Client: How does a binder grip an exposed strand edge that mixes greasy side chains with charged neighbors? The target is a Brassica FBD domain-containing protein.

Target sequence: KWKNLKTLIIAHDDPLTETFEFQVVGESCNNLTNLKYLGGLGKETVVEIVRYLKNIKRLSLQCAYVSRPGVLLLITGLQNLAILNVLHCKEFDDQTKQAMVGRARVVWF

Starting 68-residue minibinder: MIVVPLRAGGDTFLLIADPSDIKDEDDIIDLIKRIIRFIISDSDFDFDSDSEFEFEFGGHKHRITVKR

Folding the sequences together gives this model.
Amino acid sequence: KWKNLKTLIIAHDDPLTETFEFQVVGESCNNLTNLKYLGGLGKETVVEIVRYLKNIKRLSLQCAYVSRPGVLLLITGLQNLAILNVLHCKEFDDQTKQAMVGRARVVWF
Amino acid sequence: MIVVPLRAGGDTFLLIADPSDIKDEDDIIDLIKRIIRFIISDSDFDFDSDSEFEFEFGGHKHRITVKR
């Protein structure tokens, strides 16, 4: 068990070939506050992150391919989110950028 | 799928990588090191100085020092 785990890093260049157990990590790692995700981020994975990793304060989506609905679900569902880094994501429209800034204290473009 | 605990400065990080084009253990170790370098360059983490990461793979301990 990883009770002292603070940071989860997920990196893949194809869709995950096996189901990662976000529920187990979320239930076992109460100190998990940082998530860095590199790779395509599908809507089902976003739902699991929001559902099980509720304590995330810092989110980085480097080299991630994430849809606008996926990003909006992340920023509305992660109620403790303070820092958002979307540096390597496709540029978002102004409305989506405004939603990010309105929700997170710091947004890194 | 590769699940690799990383240790740095008393903290534990969990790296999950699912590479599509890895053929042997040395390629996996190189990938892990490249991912660590990518992650440390991100200014949204609290790394104020040089960081030494330690991980175990293939029954051996590996270390990488990353400068900011």
């Amino acid at each position: 068990k990883w009770k002292n785990l603070k940071t989860l890093i997920i990196a893949h260049d194809d869709p995950l070939t096996e189901t990662f157990e976000f529920q187990v990590v979320g239930e076992s790692c109460n100190n998990l506050t940082n998530l860095k995700y590199l790779g395509g981020l599908g809507k089902e994975t976003v739902v699991e992150i929001v559902r099980y990793l509720k304590n995330i304060k810092r989110l980085s989506l480097q080299c991630a391919y994430v849809s606008r609905p996926g990003v909006l679900l992340l920023i509305t569902g992660l109620q403790n989110l303070a820092i958002l880094n979307v540096l390597h994501c496709k540029e978002f429209d102004d409305q989506t950028k405004q939603a990010m800034v309105g929700r997170a204290r710091v947004v890194w473009f | 799928m590769i699940v690799v605990p990383l240790r740095a400065g008393g903290d534990t990080f969990l790296l999950i990588a699912d590479p599509s084009d890895i053929k042997d253990e040395d390629d996996i170790i190189d990938l892990i090191k490249r991912i660590i370098r990518f992650i440390i360059s991100d200014s949204d983490f609290d790394f104020d100085s040089d960081s030494e990461f330690e991980f175990e793979f293939g029954g051996h301990k590996h270390r990488i020092t990353v400068k900011r």

Consultant: It has to satisfy backbone hydrogen bonds and side chains together. The binder's second strand pairs with target T7, I9 and A11, while its helix and following loop reach toward target K36 and R58. All structures and outcomes here are computed, not measured.

Client: Is the first step, L14F+A17R, a downgrade from the starting design?

Consultant: Yes, a large predicted downgrade. Binder L14 nestles among target W2, L5 and L8, while A17 grazes target A11. Bulkier residues may crowd the paired strands, but the variant has no reliable placement to inspect.

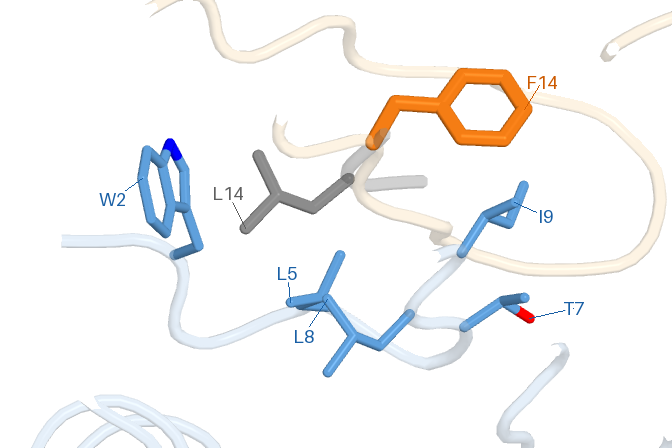
L14F overlaid on the earlier pose near target W2, L5 and L8, with the old side chain gray, the new orange and target residues blue. The close-ups each come from a single predicted structure, whose polar contacts are dashed; some don't hold up in repeat predictions, and the text doesn't count them.

Client: Is D44A predicted to bind less well?

Consultant: No, much better binding is predicted. The loop aspartate forms a salt bridge with target K36; alanine instead makes a backbone hydrogen bond to target R58. Binder D42 already pairs with K36, so a neighboring carboxylate may cost more to desolvate than it returns. This becomes the current lead.

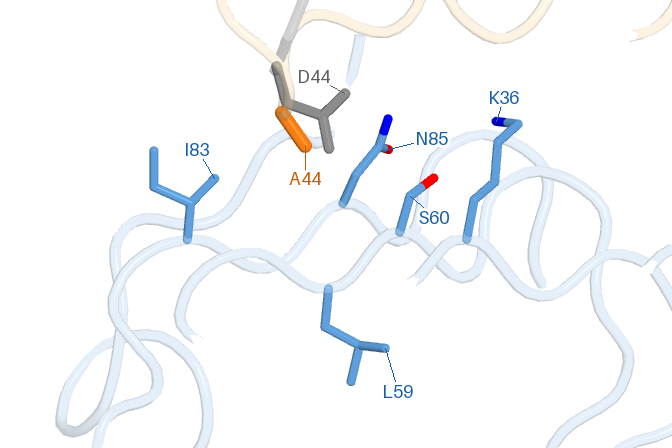
D44A beside target K36, S60 and N85.

Client: Is D11V+T12I predicted to be a stronger binder than the current lead, or weaker?

Consultant: Much weaker, by prediction. Binder position 11 trades its salt bridge with target K6 for contact with T7 and I9. The strand slides, putting I12 against target W2, L5 and L8, where L14 had been. The added hydrophobic residues may encourage a poorer alignment.

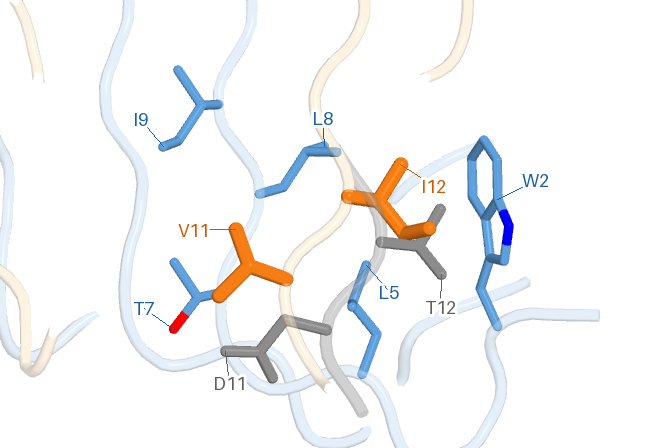
D11V+T12I near target W2, L5, T7 and I9, with the old binder overlaid on the new pose.

Client: Should A17E count as a downgrade?

Consultant: Yes, a large one in the predictions. This strand position gains a backbone hydrogen bond to target A11, but binder L14 loses target W2 and T12 loses its bond to target K6. The glutamate may unsettle the pairing farther along.

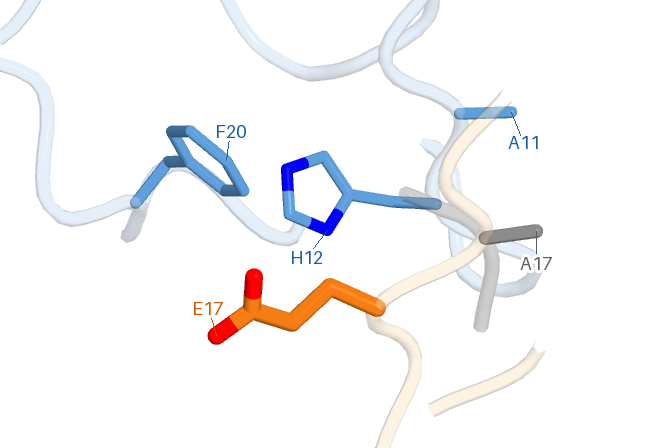
A17E near target A11, H12 and F20.

Client: Is F13T+A44E expected to bind less well?

Consultant: Yes, far weaker binding is expected. T13 keeps phenylalanine's contacts with target T7 and I9, while E44 adds a salt bridge to target K36 and hydrogen bonds to S60 and N85. Renewed loop charge or a smaller hydrophobic surface at 13 could outweigh those gains.

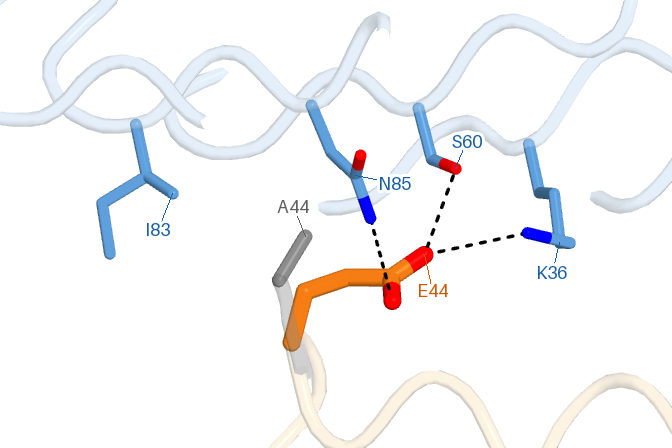
A44E beside target K36, S60 and N85.

Client: Is the modelled binding stronger or weaker with T12I+L14I?

Consultant: Predicted to be weaker. I14 retains leucine's partners, but I12 only brushes the target, losing threonine's contacts with target W2 and L5 and its backbone bond to K6. Neither edit can be blamed separately.

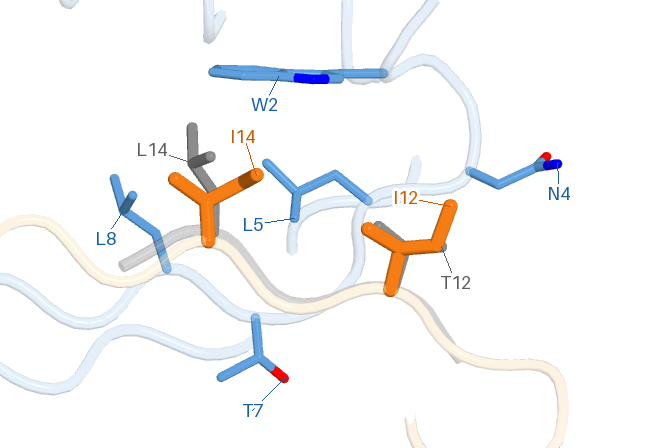
T12I+L14I near target W2, L5 and L8.

Client: Is D42N a downgrade?

Consultant: Yes, a severe predicted downgrade, with no dependable pose. The loop aspartate pairs with target K36 and hydrogen bonds to S60 and N85. Asparagine is similar in size but neutral, which suggests the charge matters here.

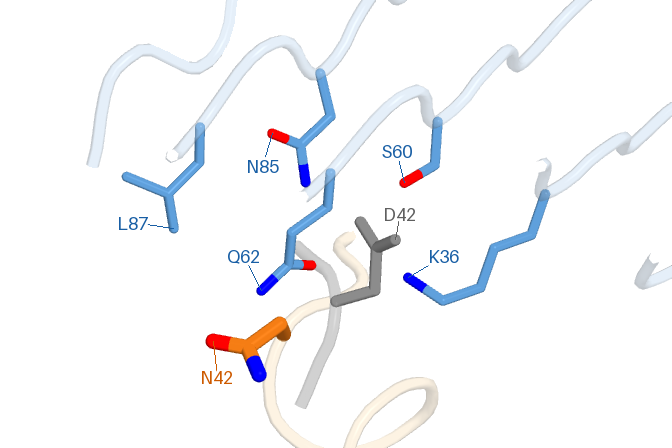
D42N overlaid on the earlier pose near target K36, S60 and N85.

Client: Is weaker binding predicted for D11Y+A17G?

Consultant: Yes, far weaker binding is predicted, and its placement is uncertain. Tyrosine cannot keep binder D11's salt bridge to target K6, and glycine may loosen the strand near target A11. Either could contribute.

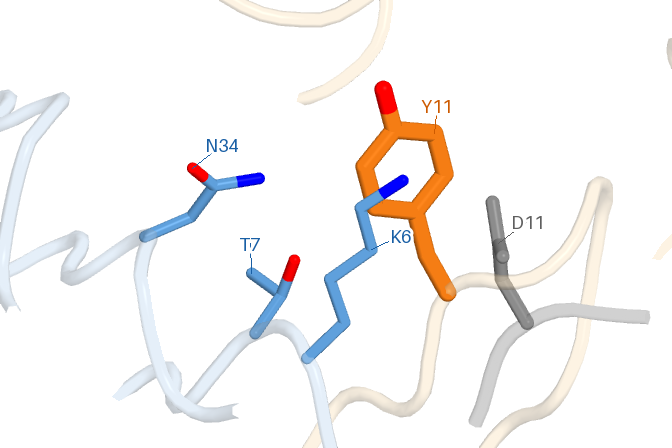
D11Y overlaid on the earlier pose near target K6, T7 and N34.

Client: Which describes F13I+S43P in the predictions, stronger or weaker?

Consultant: A stronger binder, as modelled. I13 keeps the contacts with target T7 and I9, and its branched side chain suits a strand. Binder S43 hardly meets the target, whereas proline rests against target W108 and may steady the loop. Both edits enter the current lead, sharing the credit.

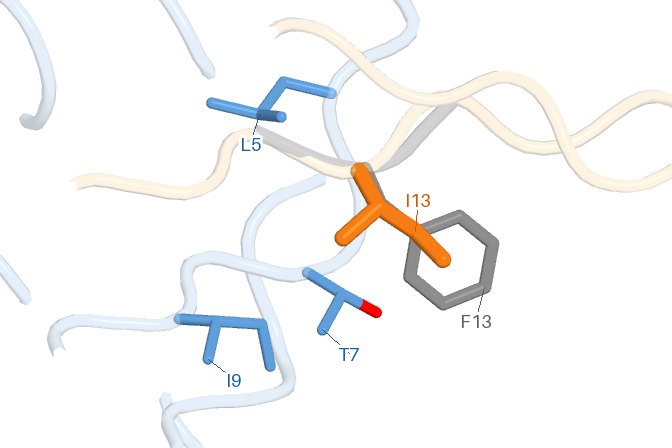
F13I beside target L5, T7 and I9.

Client: Should F45Y be considered a downgrade?

Consultant: Yes, a predicted downgrade. The loop's ring still lies against target N34, K36, R58 and S60, and tyrosine adds hydrogen bonds to the backbone of target L35 and K36. Perhaps these don't repay removing its hydroxyl from water.

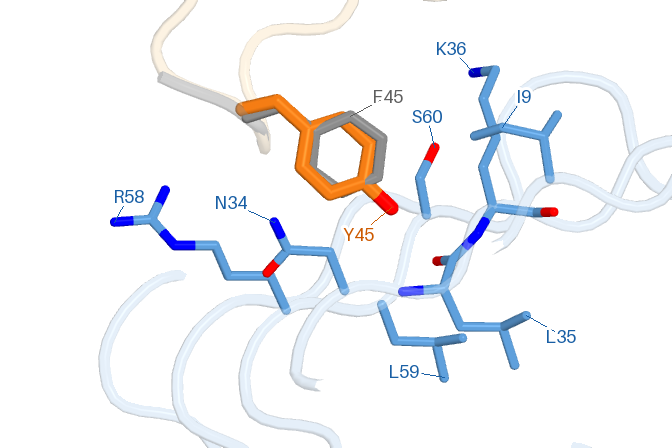
F45Y among target N34, L35, K36, R58 and S60.

Client: Would P43W+A44Y be expected to bind less well?

Consultant: Yes, much weaker binding is expected. Position 43 leaves target W108 for K36, position 44 loses its backbone bond to target R58, and binder F45 loses target S60. The loop apparently accommodates these large rings poorly.

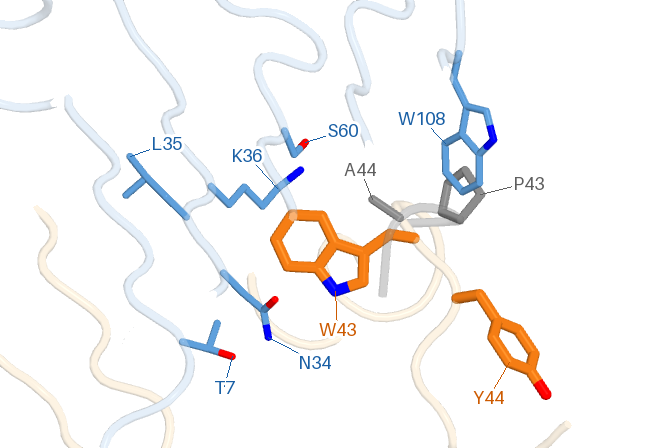
P43W+A44Y near target K36, S60 and W108, with the old binder overlaid on the new pose.

Client: Is L14R modelled as stronger or weaker?

Consultant: Far weaker in the predictions. Arginine keeps leucine's backbone bonds and its contacts with target W2, L5 and L8. The likely cost is placing a charge in that hydrophobic patch.

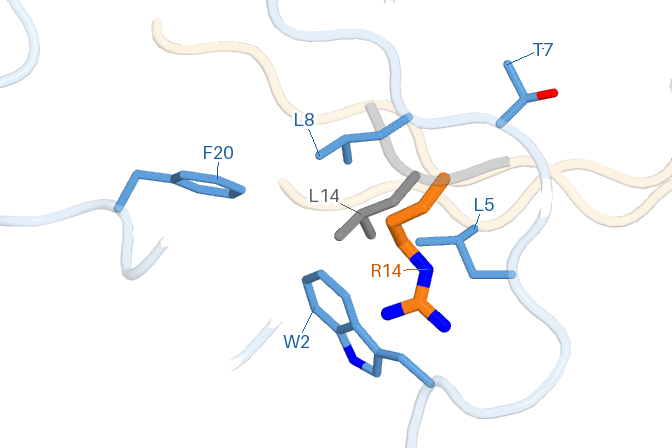
L14R against target W2, L5 and L8.

Client: Does I13P+L14Y amount to a downgrade?

Consultant: Yes, a large computed one. P13 loses target I9, Y14 loses target L8, and binder D11 and T12 let go of target K6. Proline fits strands poorly, and tyrosine may fit this patch less well than leucine.

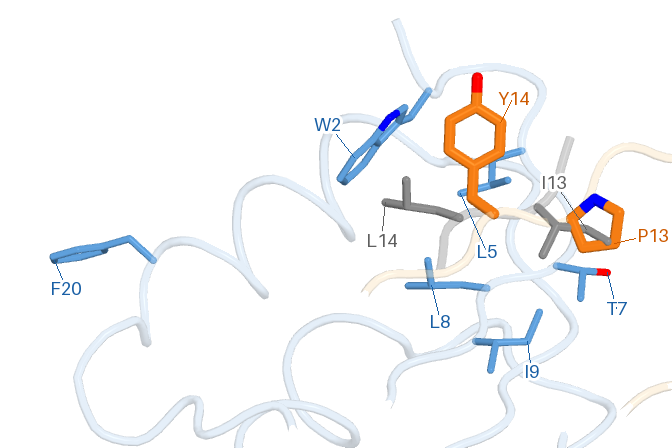
I13P+L14Y near target W2, T7, L8 and I9.

Client: Is L14I+I16A predicted to bind less well?

Consultant: Yes, much weaker binding is predicted. I14 keeps leucine's contacts, but shortening binder I16 gives up target I10 while retaining F20 and the backbone bonds. Lost hydrophobic coverage is a plausible cause, though I14 may contribute.

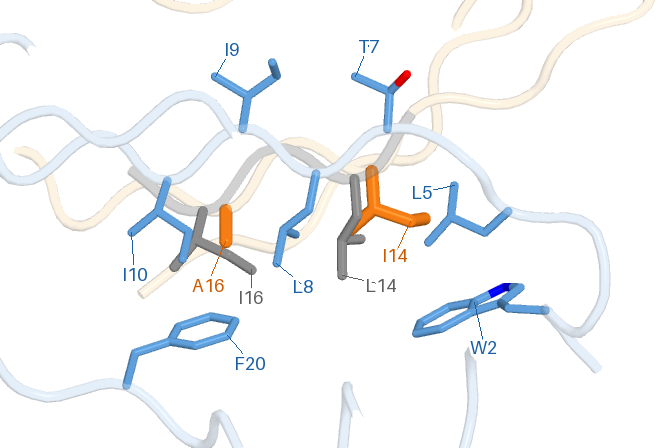
L14I+I16A near target L8, I10 and F20.

Client: And is D18L+I39F expected to be stronger or weaker?

Consultant: Predicted to be stronger, so it becomes the current lead. On the helix, F39 extends isoleucine's contact with target I9 to T7 and K36. At the strand's end, L18 gives up aspartate's backbone bond to target A11 and contact with H12. The strand also slips by one residue, so binder L15 takes over target W2, L5 and L8. The wider ring may help, but neither edit is isolated.

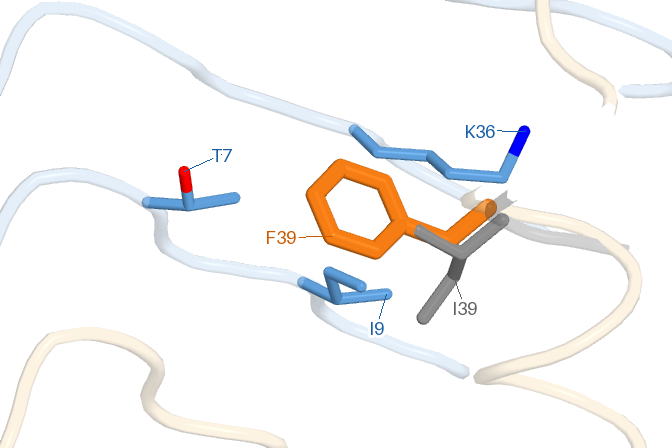
I39F against target T7, I9 and K36.

Client: Is T12E+D24T a downgrade?

Consultant: Yes, a predicted downgrade. Binder T12 touches target W2, while glutamate only skims L5, K6 and T7. The strand appears to slip back, and binder M1 loses target I10 and H12. Loop position 24 has no lasting target contact either way, though it could act indirectly.

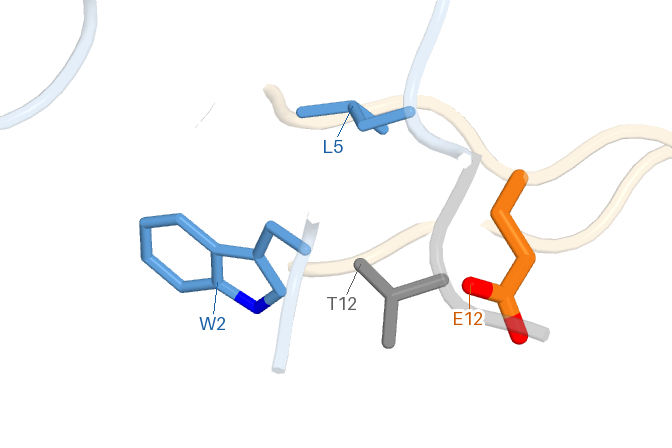
T12E near target W2 and L5.

Client: Which design comes out best overall?

Consultant: The one carrying F13I+D18L+I39F+S43P+D44A, predicted to bind far better than the start, with a confidently modelled interface.

Its sequence: MIVVPLRAGGDTILLIALPSDIKDEDDIIDLIKRIIRFFISDPAFDFDSDSEFEFEFGGHKHRITVKR

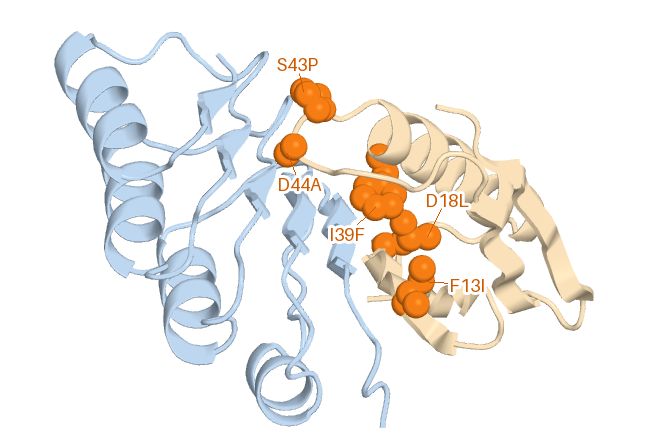
The final complex, with the target pale blue, the binder pale orange and side chains changed from the start as orange spheres.

Client: So what does this target want?

Consultant: The predictions favor a binder strand paired along target T7, I9 and A11, presenting leucine to W2, L5 and L8. Binder L14 supplies that in the earlier alignment, and L15 in the final one, where L14 and I16 cover target I9. Binder F38 and F39 add aromatic coverage around target K36.

In the binder's loop, they favor a carboxylate at 42 for target K36, proline at 43 against W108, alanine at 44 and phenylalanine at 45, with D46 pairing with target R58. They disfavor neutralizing D42, aspartate at 44, a hydroxyl on F45, arginine at 14 and glutamate at 17. Paired edits also caution against proline within the strand and large rings at 43 and 44. An added hydrogen bond or salt bridge does not by itself mean better predicted binding.